An aspartate in a loop marks one side of the binding site on the target, a Rho termination factor N-terminal domain-containing protein from Eubacteriales. Helices and further loops, bearing both charged and nonpolar residues, complete the site. All structures and binding effects described here are computed, and none is measured.

Target: MKFDYKVKYKGKWYLPGEEIPEDNEPEVKEEVVLTNDYTKTEINRMSTADLQKLAAEHGVSGAEEIRGAELKKILIEKFGL

Starting antibody Fv: VH: QVQLVQSGGGLVKPGGSLRLSCAASGFTFSSYSMSWIRQAPGKGLEWVSDISGRLGRTEYADFVKGRLTISRDNVKNSMYLHMNSLRVEDTAVYYCARIGPAFDVWGQGTLVTVSA VL: EIVMTQSPGTLSLSPGETATLSCRASQMVNEYFVAWYQQRRGQAPRLLIYGSSTRATDTPDRFRGSGSGTDFILTISRLEPEDFAVYYCQYDKVGLYTFGQGTKLEIK

Co-folded model of the target and the binder:
């Protein structure tokens, strides 16, 4: 669902026109990013699962077997951060 | 289908200017960093510049020295290379490319010839 | 600064043979940042391999990438006429996109 004004829903702010998750809306939709357009801080705050997904998309074979700390190092180096 | 279509090349004299264009379709353009790569006649590939999608961050190869400027318009799904103070050694085919796991989508190339 | 050096400069083979193309980095590199491209005459390059060994979409399985450290190999089995092209290796890191000088694979 969408609103024409800024709203807070389940502890998160949404901008006007931004999709707000309903009970059946997948939150993962806004997390699927196939880009290297991150800051170092964003990489360092990512969960291990998200790091594994991002790394696999960027050529890290076997990413699901690699520790989050090592994935952060690899991605920070690749993205020039 | 994912596609990059280029335009804007041509013949110019040394010191001249050109703008190369790269139009994207078939993917969410604003989610991808983009690049320019060039190839002088009979030579190999040489990276020129990158621009990020969300953050607008730019990178340039050292030889550019402020003469070439990358930009993008996410509303028009287009990327540009603004070329100024062109030299004979800038003669090359210029490719735009999308940055996925590597340069995974390429435009068809645009020839720039700088000749007196 | 990382330099990618390809050998041989030209490789002359016949269809059906196996090509082995070498790419050496000037220092130890992360194998996840090594990519290979094919460029047929008159065409744009196309991505073949990324992460040193992962085939890109539409890359035939006769193309295999391997290597680590400083030494990387592209192997092309059962050469077909369309495989006679120039091949570039690349160190694929933001701000340091360094291409090798290319290996021309030509018909003997």
């Amino acid at each position: 669902m969408k609103f024409d004004y800024k709203v807070k829903y389940k502890g998160k702010w949404y901008l006007p026109g931004e999709e707000i998750p309903e009970d059946n809306e997948p939150e993962v939709k806004e997390e699927v990013v196939l880009t290297n357009d991150y800051t170092k801080t964003e990489i360092n705050r990512m969960s291990t699962a998200d790091l594994q997904k991002l790394a696999a998309e960027h050529g890290v074979s076997g990413a699901e077997e690699i520790r989050g700390a090592e994935l952060k190092k690899i991605l920070i180096e690749k993205f020039g951060l | 289908q994912v596609q990059l279509v280029q335009s804007g090349g041509g013949l110019v004299k040394p010191g001249g200017s050109l703008r190369l264009s790269c139009a994207a379709s078939g993917f969410t353009f604003s989610s991808y960093s983009m690049s320019w790569i060039r190839q002088a006649p009979g030579k190999g590939l040489e990276w020129v510049s990158d621009i990020s999608g969300r953050l607008g961050r730019t990178e340039y190869a050292d030889f550019v020295k402020g003469r070439l400027t990358i930009s993008r318009d996410n509303v028009k799904n287009s990327m540009y290379l603004h070329m100024n103070s062109l030299r004979v050694e800038d003669t090359a085919v210029y490719y735009c490319a999308r940055i996925g796991p590597a340069f995974d989508v390429w435009g068809q190339g645009t020839l720039v010839t700088v000749s007196a | 600064e990382i330099v990618m050096t390809q050998s041989p400069g030209t490789l002359s083979l016949s269809p059906g043979e196996t090509a082995t193309l070498s790419c050496r980095a000037s220092q130890m590199v992360n194998e996840y940042f090594v990519a290979w491209y094919q460029q047929r005459r008159g065409q744009a390059p196309r991505l073949l391999i990324y992460g040193s060994s992962t085939r890109a979409t539409d890359t035939p399985d006769r193309f295999r990438g391997s290597g680590s450290g400083t030494d990387f190999i592209l192997t092309i089995s059962r050469l077909e006429p369309e495989d006679f092209a120039v091949y570039y290796c690349q160190y694929d890191k933001v701000g340091l996109y360094t291409f090798g000088q290319g290996t021309k694979l030509e018909i003997k």

The prefixes H: and L: denote the binder's heavy and light chains, each numbered sequentially; target residues have no prefix. Initially, CDR-H2 surrounds the aspartate, D37, with hydrogen bonds, and H:R54 forms a salt bridge with E42. L:Y32 and L:F33 cover I74, while CDR-L3 engages E77, K78 and F79. Each mutant is compared with the baseline, the best design so far, and its mutations are carried forward only where stated.

## Mutant 1

S to E at position H:31 and S to K at position H:52 leave predicted affinity about level, and the baseline stands. H:E31 touches V33 in place of a backbone hydrogen bond to T35. H:K52 still contacts D37 but lacks serine's hydrogen bond, suggesting that these bonds are dispensable or compensated.

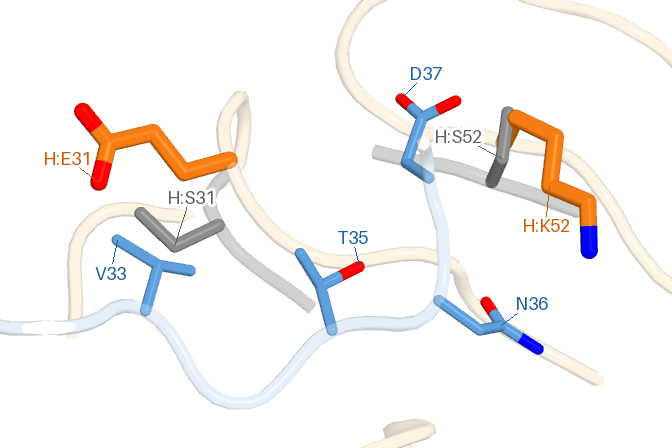
S to E at H:31 and S to K at H:52 near V33, T35 and D37, with old side chains gray, new ones orange and target residues blue. These views use one predicted model apiece and draw its polar contacts as dashes; the discussion ignores those that don't recur across predictions.

## Mutant 2

S to N at position H:52 and L to F at position H:55 give a far poorer predicted binder. Both original residues contact D37. Larger side chains may crowd that loop, but the mutant has no reliable modelled placement to confirm this.

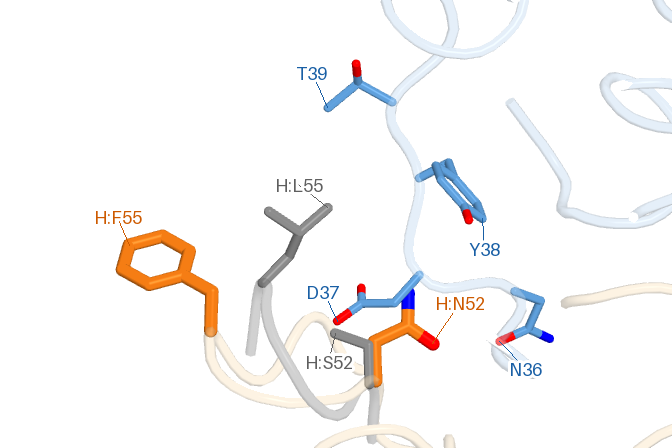
S to N at H:52 and L to F at H:55, overlaid near N36, D37 and Y38.

## Mutant 3

With P to K at position H:101 and K to R at position L:93, predicted affinity rises, and both mutations enter the baseline. Proline's contacts with H58 and K78 give way to a lysine that hydrogen-bonds to the A56 backbone, pairs backbones with E57 and rests against G59. L:R93 keeps contact with K78 and adds a hydrogen bond to the E77 backbone. Both cations plausibly suit exposed carbonyls near helix ends, though their contributions cannot be separated.

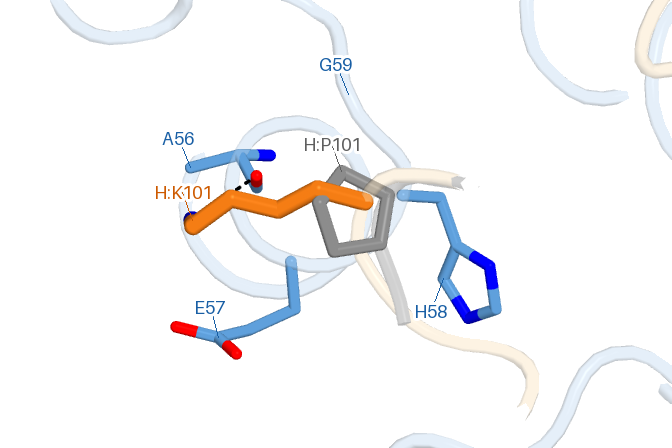
P to K at H:101, overlaid beside A56, E57, H58 and G59.

## Mutant 4

K to Y at position H:101 and R to E at position L:93 are predicted to impair binding severely, leaving no dependable pose. The side chains that bond to the A56 and E57-to-E77 region's backbone are both replaced, and glutamate may also repel E77.

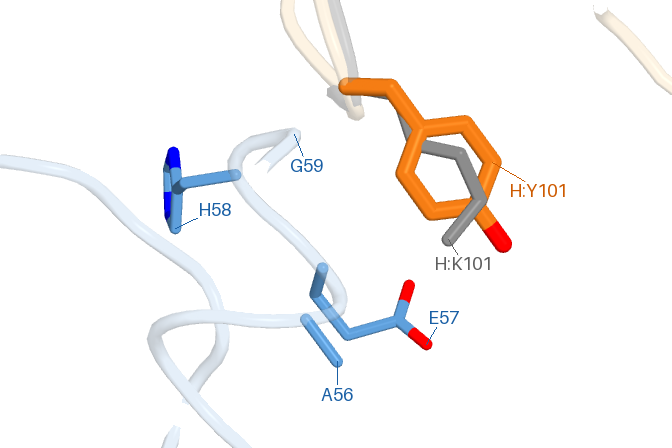
K to Y at H:101, overlaid near A56, E57 and G59.

## Mutant 5

S to D at position H:30 with F to Y at position L:33 is far inferior by the score, and the binding geometry is uncertain. H:S30 only grazes V33, whereas L:F33 lies against I74, E77 and K78. An added hydroxyl may fit poorly there, although the aspartate could also contribute.

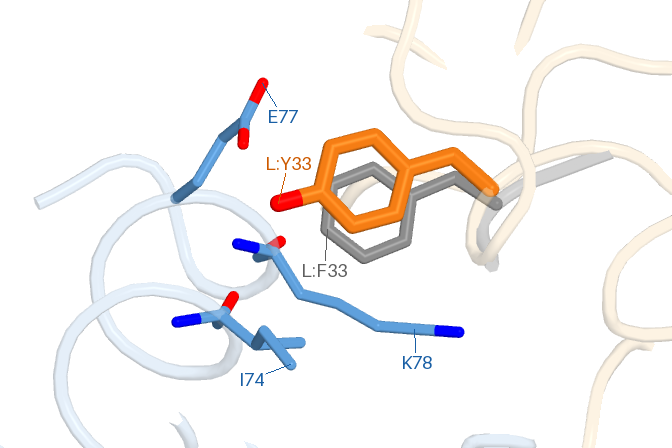
F to Y at L:33, overlaid against I74, E77 and K78.

## Mutant 6

After L to E at position H:55 and R to Y at position H:57, predicted affinity falls steeply. H:L55 contacts D37, and H:R57 lies at its edge. No reliable complex emerges, but adding an acid and removing a cation beside this aspartate is probably unfavorable.

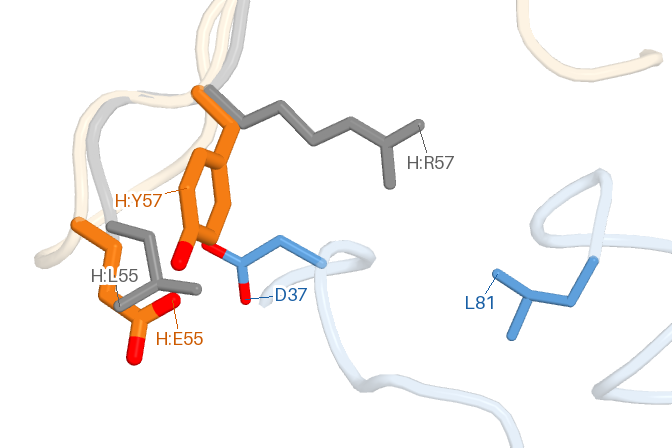
L to E at H:55 and R to Y at H:57, overlaid near target D37 and L81.

## Mutant 7

R to Y at position H:54 and Y to L at position L:32 make a poorer predicted binder. H:Y54 reaches target L15 and bonds to D37 through its backbone, but cannot form arginine's salt bridges with D37 and E42. L:L32 keeps I74 and loses V60. Lost charge pairing and reduced nonpolar coverage may both matter.

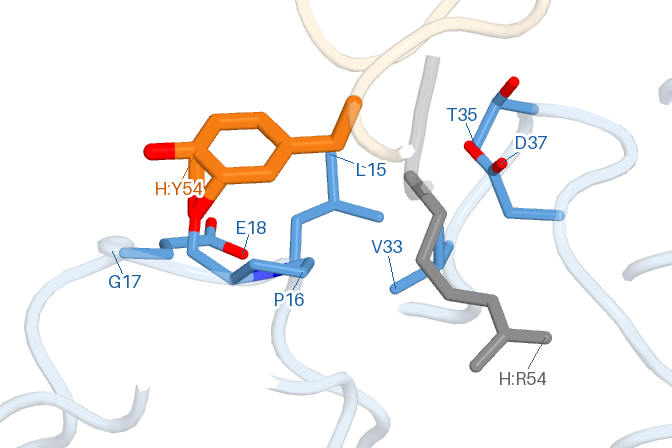
R to Y at H:54, with target L15, T35 and D37.

## Mutant 8

Y to D at position H:32, S to P at H:33, G to K at H:53 and L to F at H:55 are together predicted to impair binding. In a shifted pose, H:K53 engages D37 and Y38, but H:D32 makes no stable contact. Proline lacks serine's hydrogen bonds to T35 and N36, and H:F55 gives up D37. These losses apparently outweigh the gains.

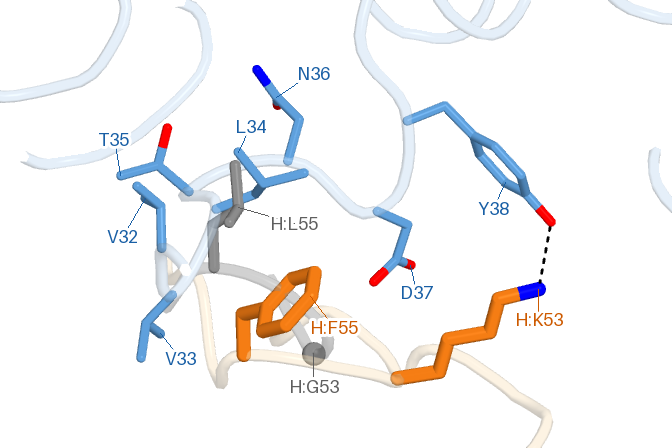
G to K at H:53 and L to F at H:55, beside N36, D37 and Y38.

## Mutant 9

S to N at position H:52, R to G at H:54, K to N at H:101 and R to N at L:93 yield a far poorer predicted binder with an unresolved pose. The replaced residues bond to D37, E42 and the backbones of A56 and E77. Removing so much positive charge from an acidic site is a likely cause.

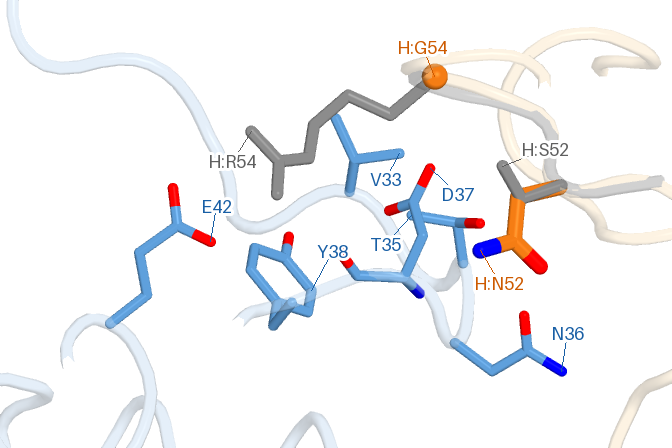
S to N at H:52 and R to G at H:54, overlaid near D37, Y38 and E42.

## Mutant 10

With L to G at position H:55 and K to I at position H:101, predicted affinity falls sharply. The new contacts are uncertain, but glycine has no side chain to lay against D37, and isoleucine's cannot donate a hydrogen bond to A56.

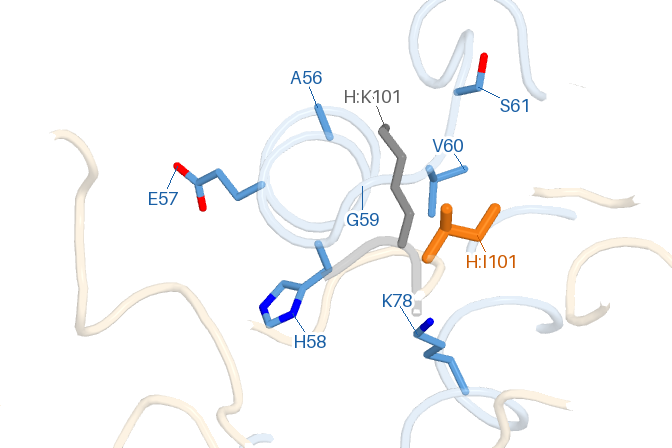
K to I at H:101, near A56, E57 and G59.

## Mutant 11

F to I at position H:29, G to Y at H:53, D to Q at L:92 and G to R at L:95 are predicted to improve binding, and all join the baseline. H:Y53 trades a backbone bond to T35 for a hydrogen bond to Y38 and packing against H58. L:R95 bonds to N36 and the G80 backbone, where glycine makes no stable contact. L:Q92 replaces the K78 salt bridge with a backbone hydrogen bond, and H:29 stays outside the interface.

The pose shifts, bringing L:Y32 onto I66 while H:S31 and H:S33 lose bonds to the T35–N36 stretch. The long side chains replacing glycines plausibly drive the gain, but no mutation is isolated.

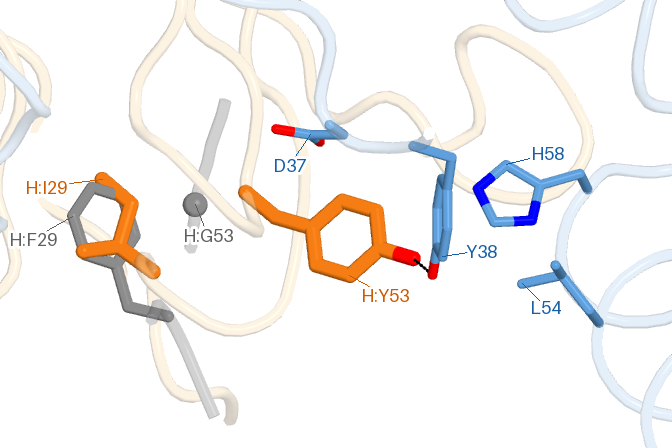
G to Y at H:53 and F to I at H:29, overlaid with D37, Y38 and H58.

## Mutant 12

L to K at position H:55 with Q to N at position L:92 is superior by the score and becomes the baseline. H:K55 retains leucine's D37 contacts and extends along T35 and N36, where its charge may complement the nearby aspartate. L:N92 keeps the backbone bond to K78. Elsewhere, hydrogen bonds form from H:R57 to N36 and from L:R93 to the E77 backbone, so either mutation could act indirectly.

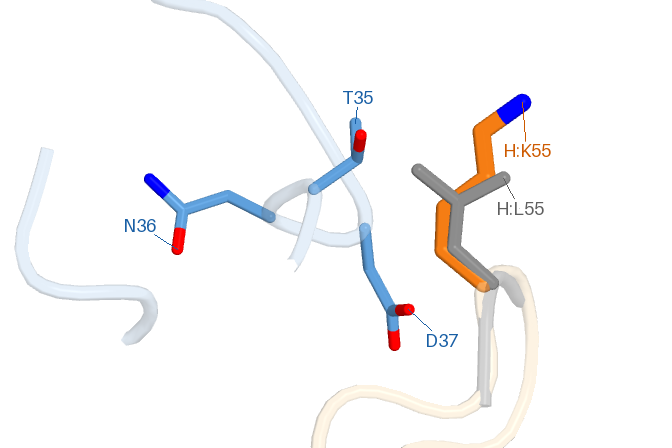
L to K at H:55, overlaid along T35, N36 and D37.

## Mutant 13

G to H at position H:56 and F to D at position L:33 are predicted to impair binding greatly. H:H56 finds no stable partner. L:D33 forms a salt bridge with K78, but sits near the like charge of E77 and abandons I74. The binder shifts, and H:Y53 loses its packing against Y38 and H58. The new ion pair seems a poor substitute for the ring.

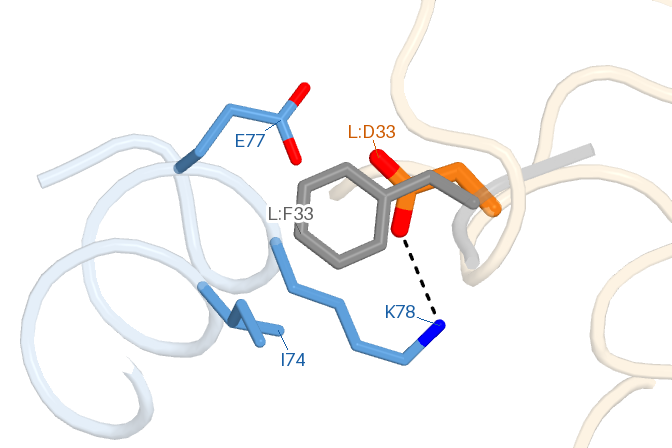
F to D at L:33, with I74, E77 and K78.

## Mutant 14

G to Y at position H:100 and R to K at position L:95 produce a much poorer predicted binder. H:Y100 rests on E57, but L:K95 loses arginine's bonds to N36 and G80, and H:Y53 loses contacts with D37, Y38 and H58. Arginine's branched head may bridge where lysine cannot, or the added tyrosine may disturb the fit.

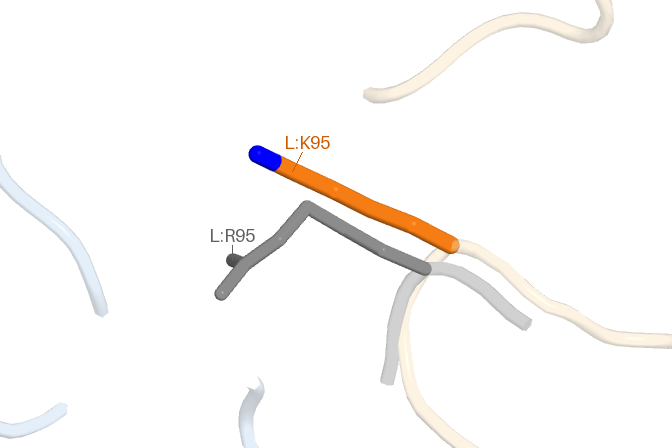
R to K at L:95, overlaid with no target residue near enough to draw.

## Mutant 15

On changing F to N at position L:33 and V to T at position L:94, predicted affinity falls markedly, and the binder cannot be placed reliably. The originals cover I74, E77, K78 and F79 between them. Polar replacements probably suit the nonpolar parts of this surface less well.

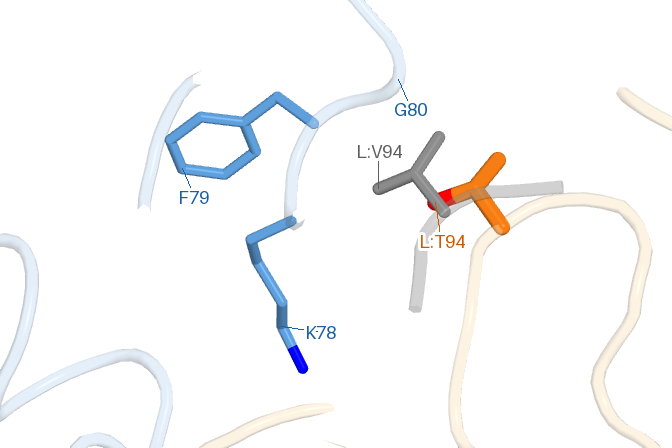
V to T at L:94, overlaid near K78, F79 and G80.

## Mutant 16

K to G at position H:55 with R to S at position L:93 is far inferior by the score. Glycine loses contact with T35 through D37, and serine touches K78 but no longer reaches E77. The pose moves, and the salt bridge from H:R54 to E42 breaks, suggesting that one or both long side chains help set the orientation.

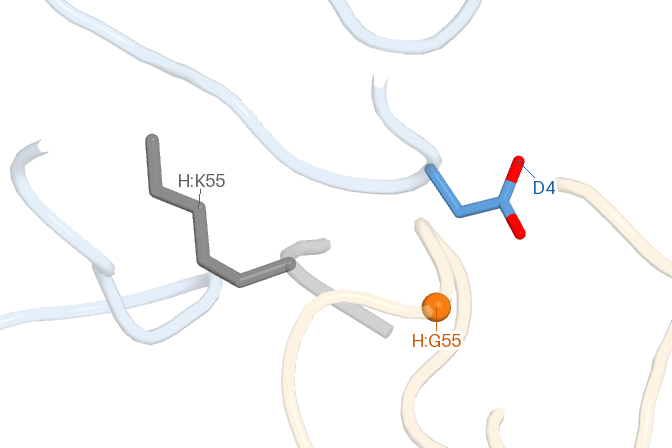
K to G at H:55, overlaid with target D4.

## Mutant 17

S to G at position H:33 and G to R at position L:51 are predicted to impair binding strongly, with no trustworthy pose. H:S33 only brushes D37, and L:G51 skims G59 and S61, so these contacts do not explain the loss.

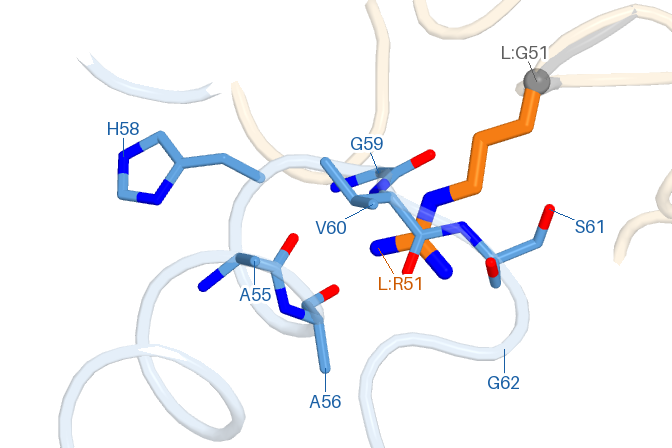
G to R at L:51, overlaid near G59, V60 and S61.

## Mutant 18

G to R at position L:51 and Y to H at position L:91 give a far poorer predicted binder of uncertain geometry. L:Y91 has only marginal contact with E77. The mutation shared with mutant 17 suggests, without proving, that arginine lacks room beside G59 and S61.

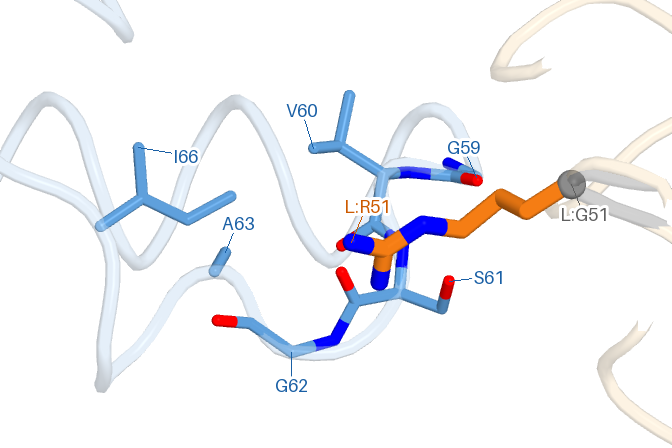
G to R at L:51, overlaid near G59, S61 and I66.

## Final design and target preferences

The best design is mutant 12, which includes the mutations of mutants 3 and 11. It is a far better predicted binder than the start, and its interface is modelled with confidence.

Final Fv: VH: QVQLVQSGGGLVKPGGSLRLSCAASGFTISSYSMSWIRQAPGKGLEWVSDISYRKGRTEYADFVKGRLTISRDNVKNSMYLHMNSLRVEDTAVYYCARIGKAFDVWGQGTLVTVSA VL: EIVMTQSPGTLSLSPGETATLSCRASQMVNEYFVAWYQQRRGQAPRLLIYGSSTRATDTPDRFRGSGSGTDFILTISRLEPEDFAVYYCQYNRVRLYTFGQGTKLEIK

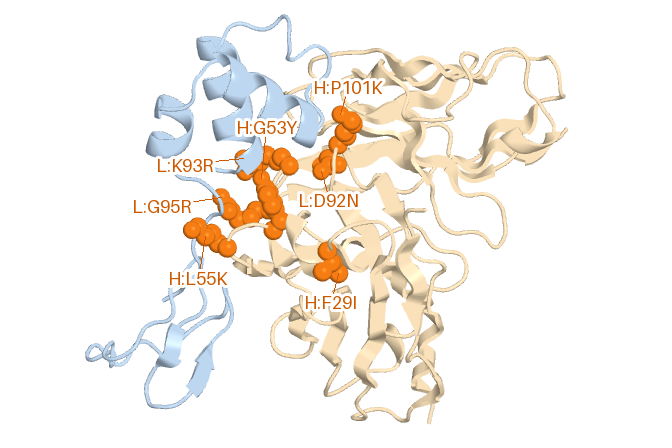
The whole final complex, with the target pale blue, the binder pale orange and side chains differing from the start as orange spheres.

The predictions favor a cationic CDR-H2 that wraps D37 in hydrogen bonds, with H:R54 paired to E42, H:K55 along T35 to D37, and H:R57 bonded to N36. They also favor long, positive donors directed at the target backbone: H:K101 at A56, L:R93 at E77, and L:R95 linking G80 to N36. Aromatic and nonpolar packing completes the interface, with H:Y53 on Y38 and H58, L:Y32 over V60, I66 and I74, L:F33 against I74, E77 and K78, and L:V94 on F79. A neutral amide suffices at L:92, without a salt bridge to K78.

Because mutations are always combined, the cautions are inferences. The predictions disfavor acids beside D37 or E77, replacing the interface cations with short or uncharged residues, polar substitutes for L:F33, and bulky residues at L:51 or possibly H:100.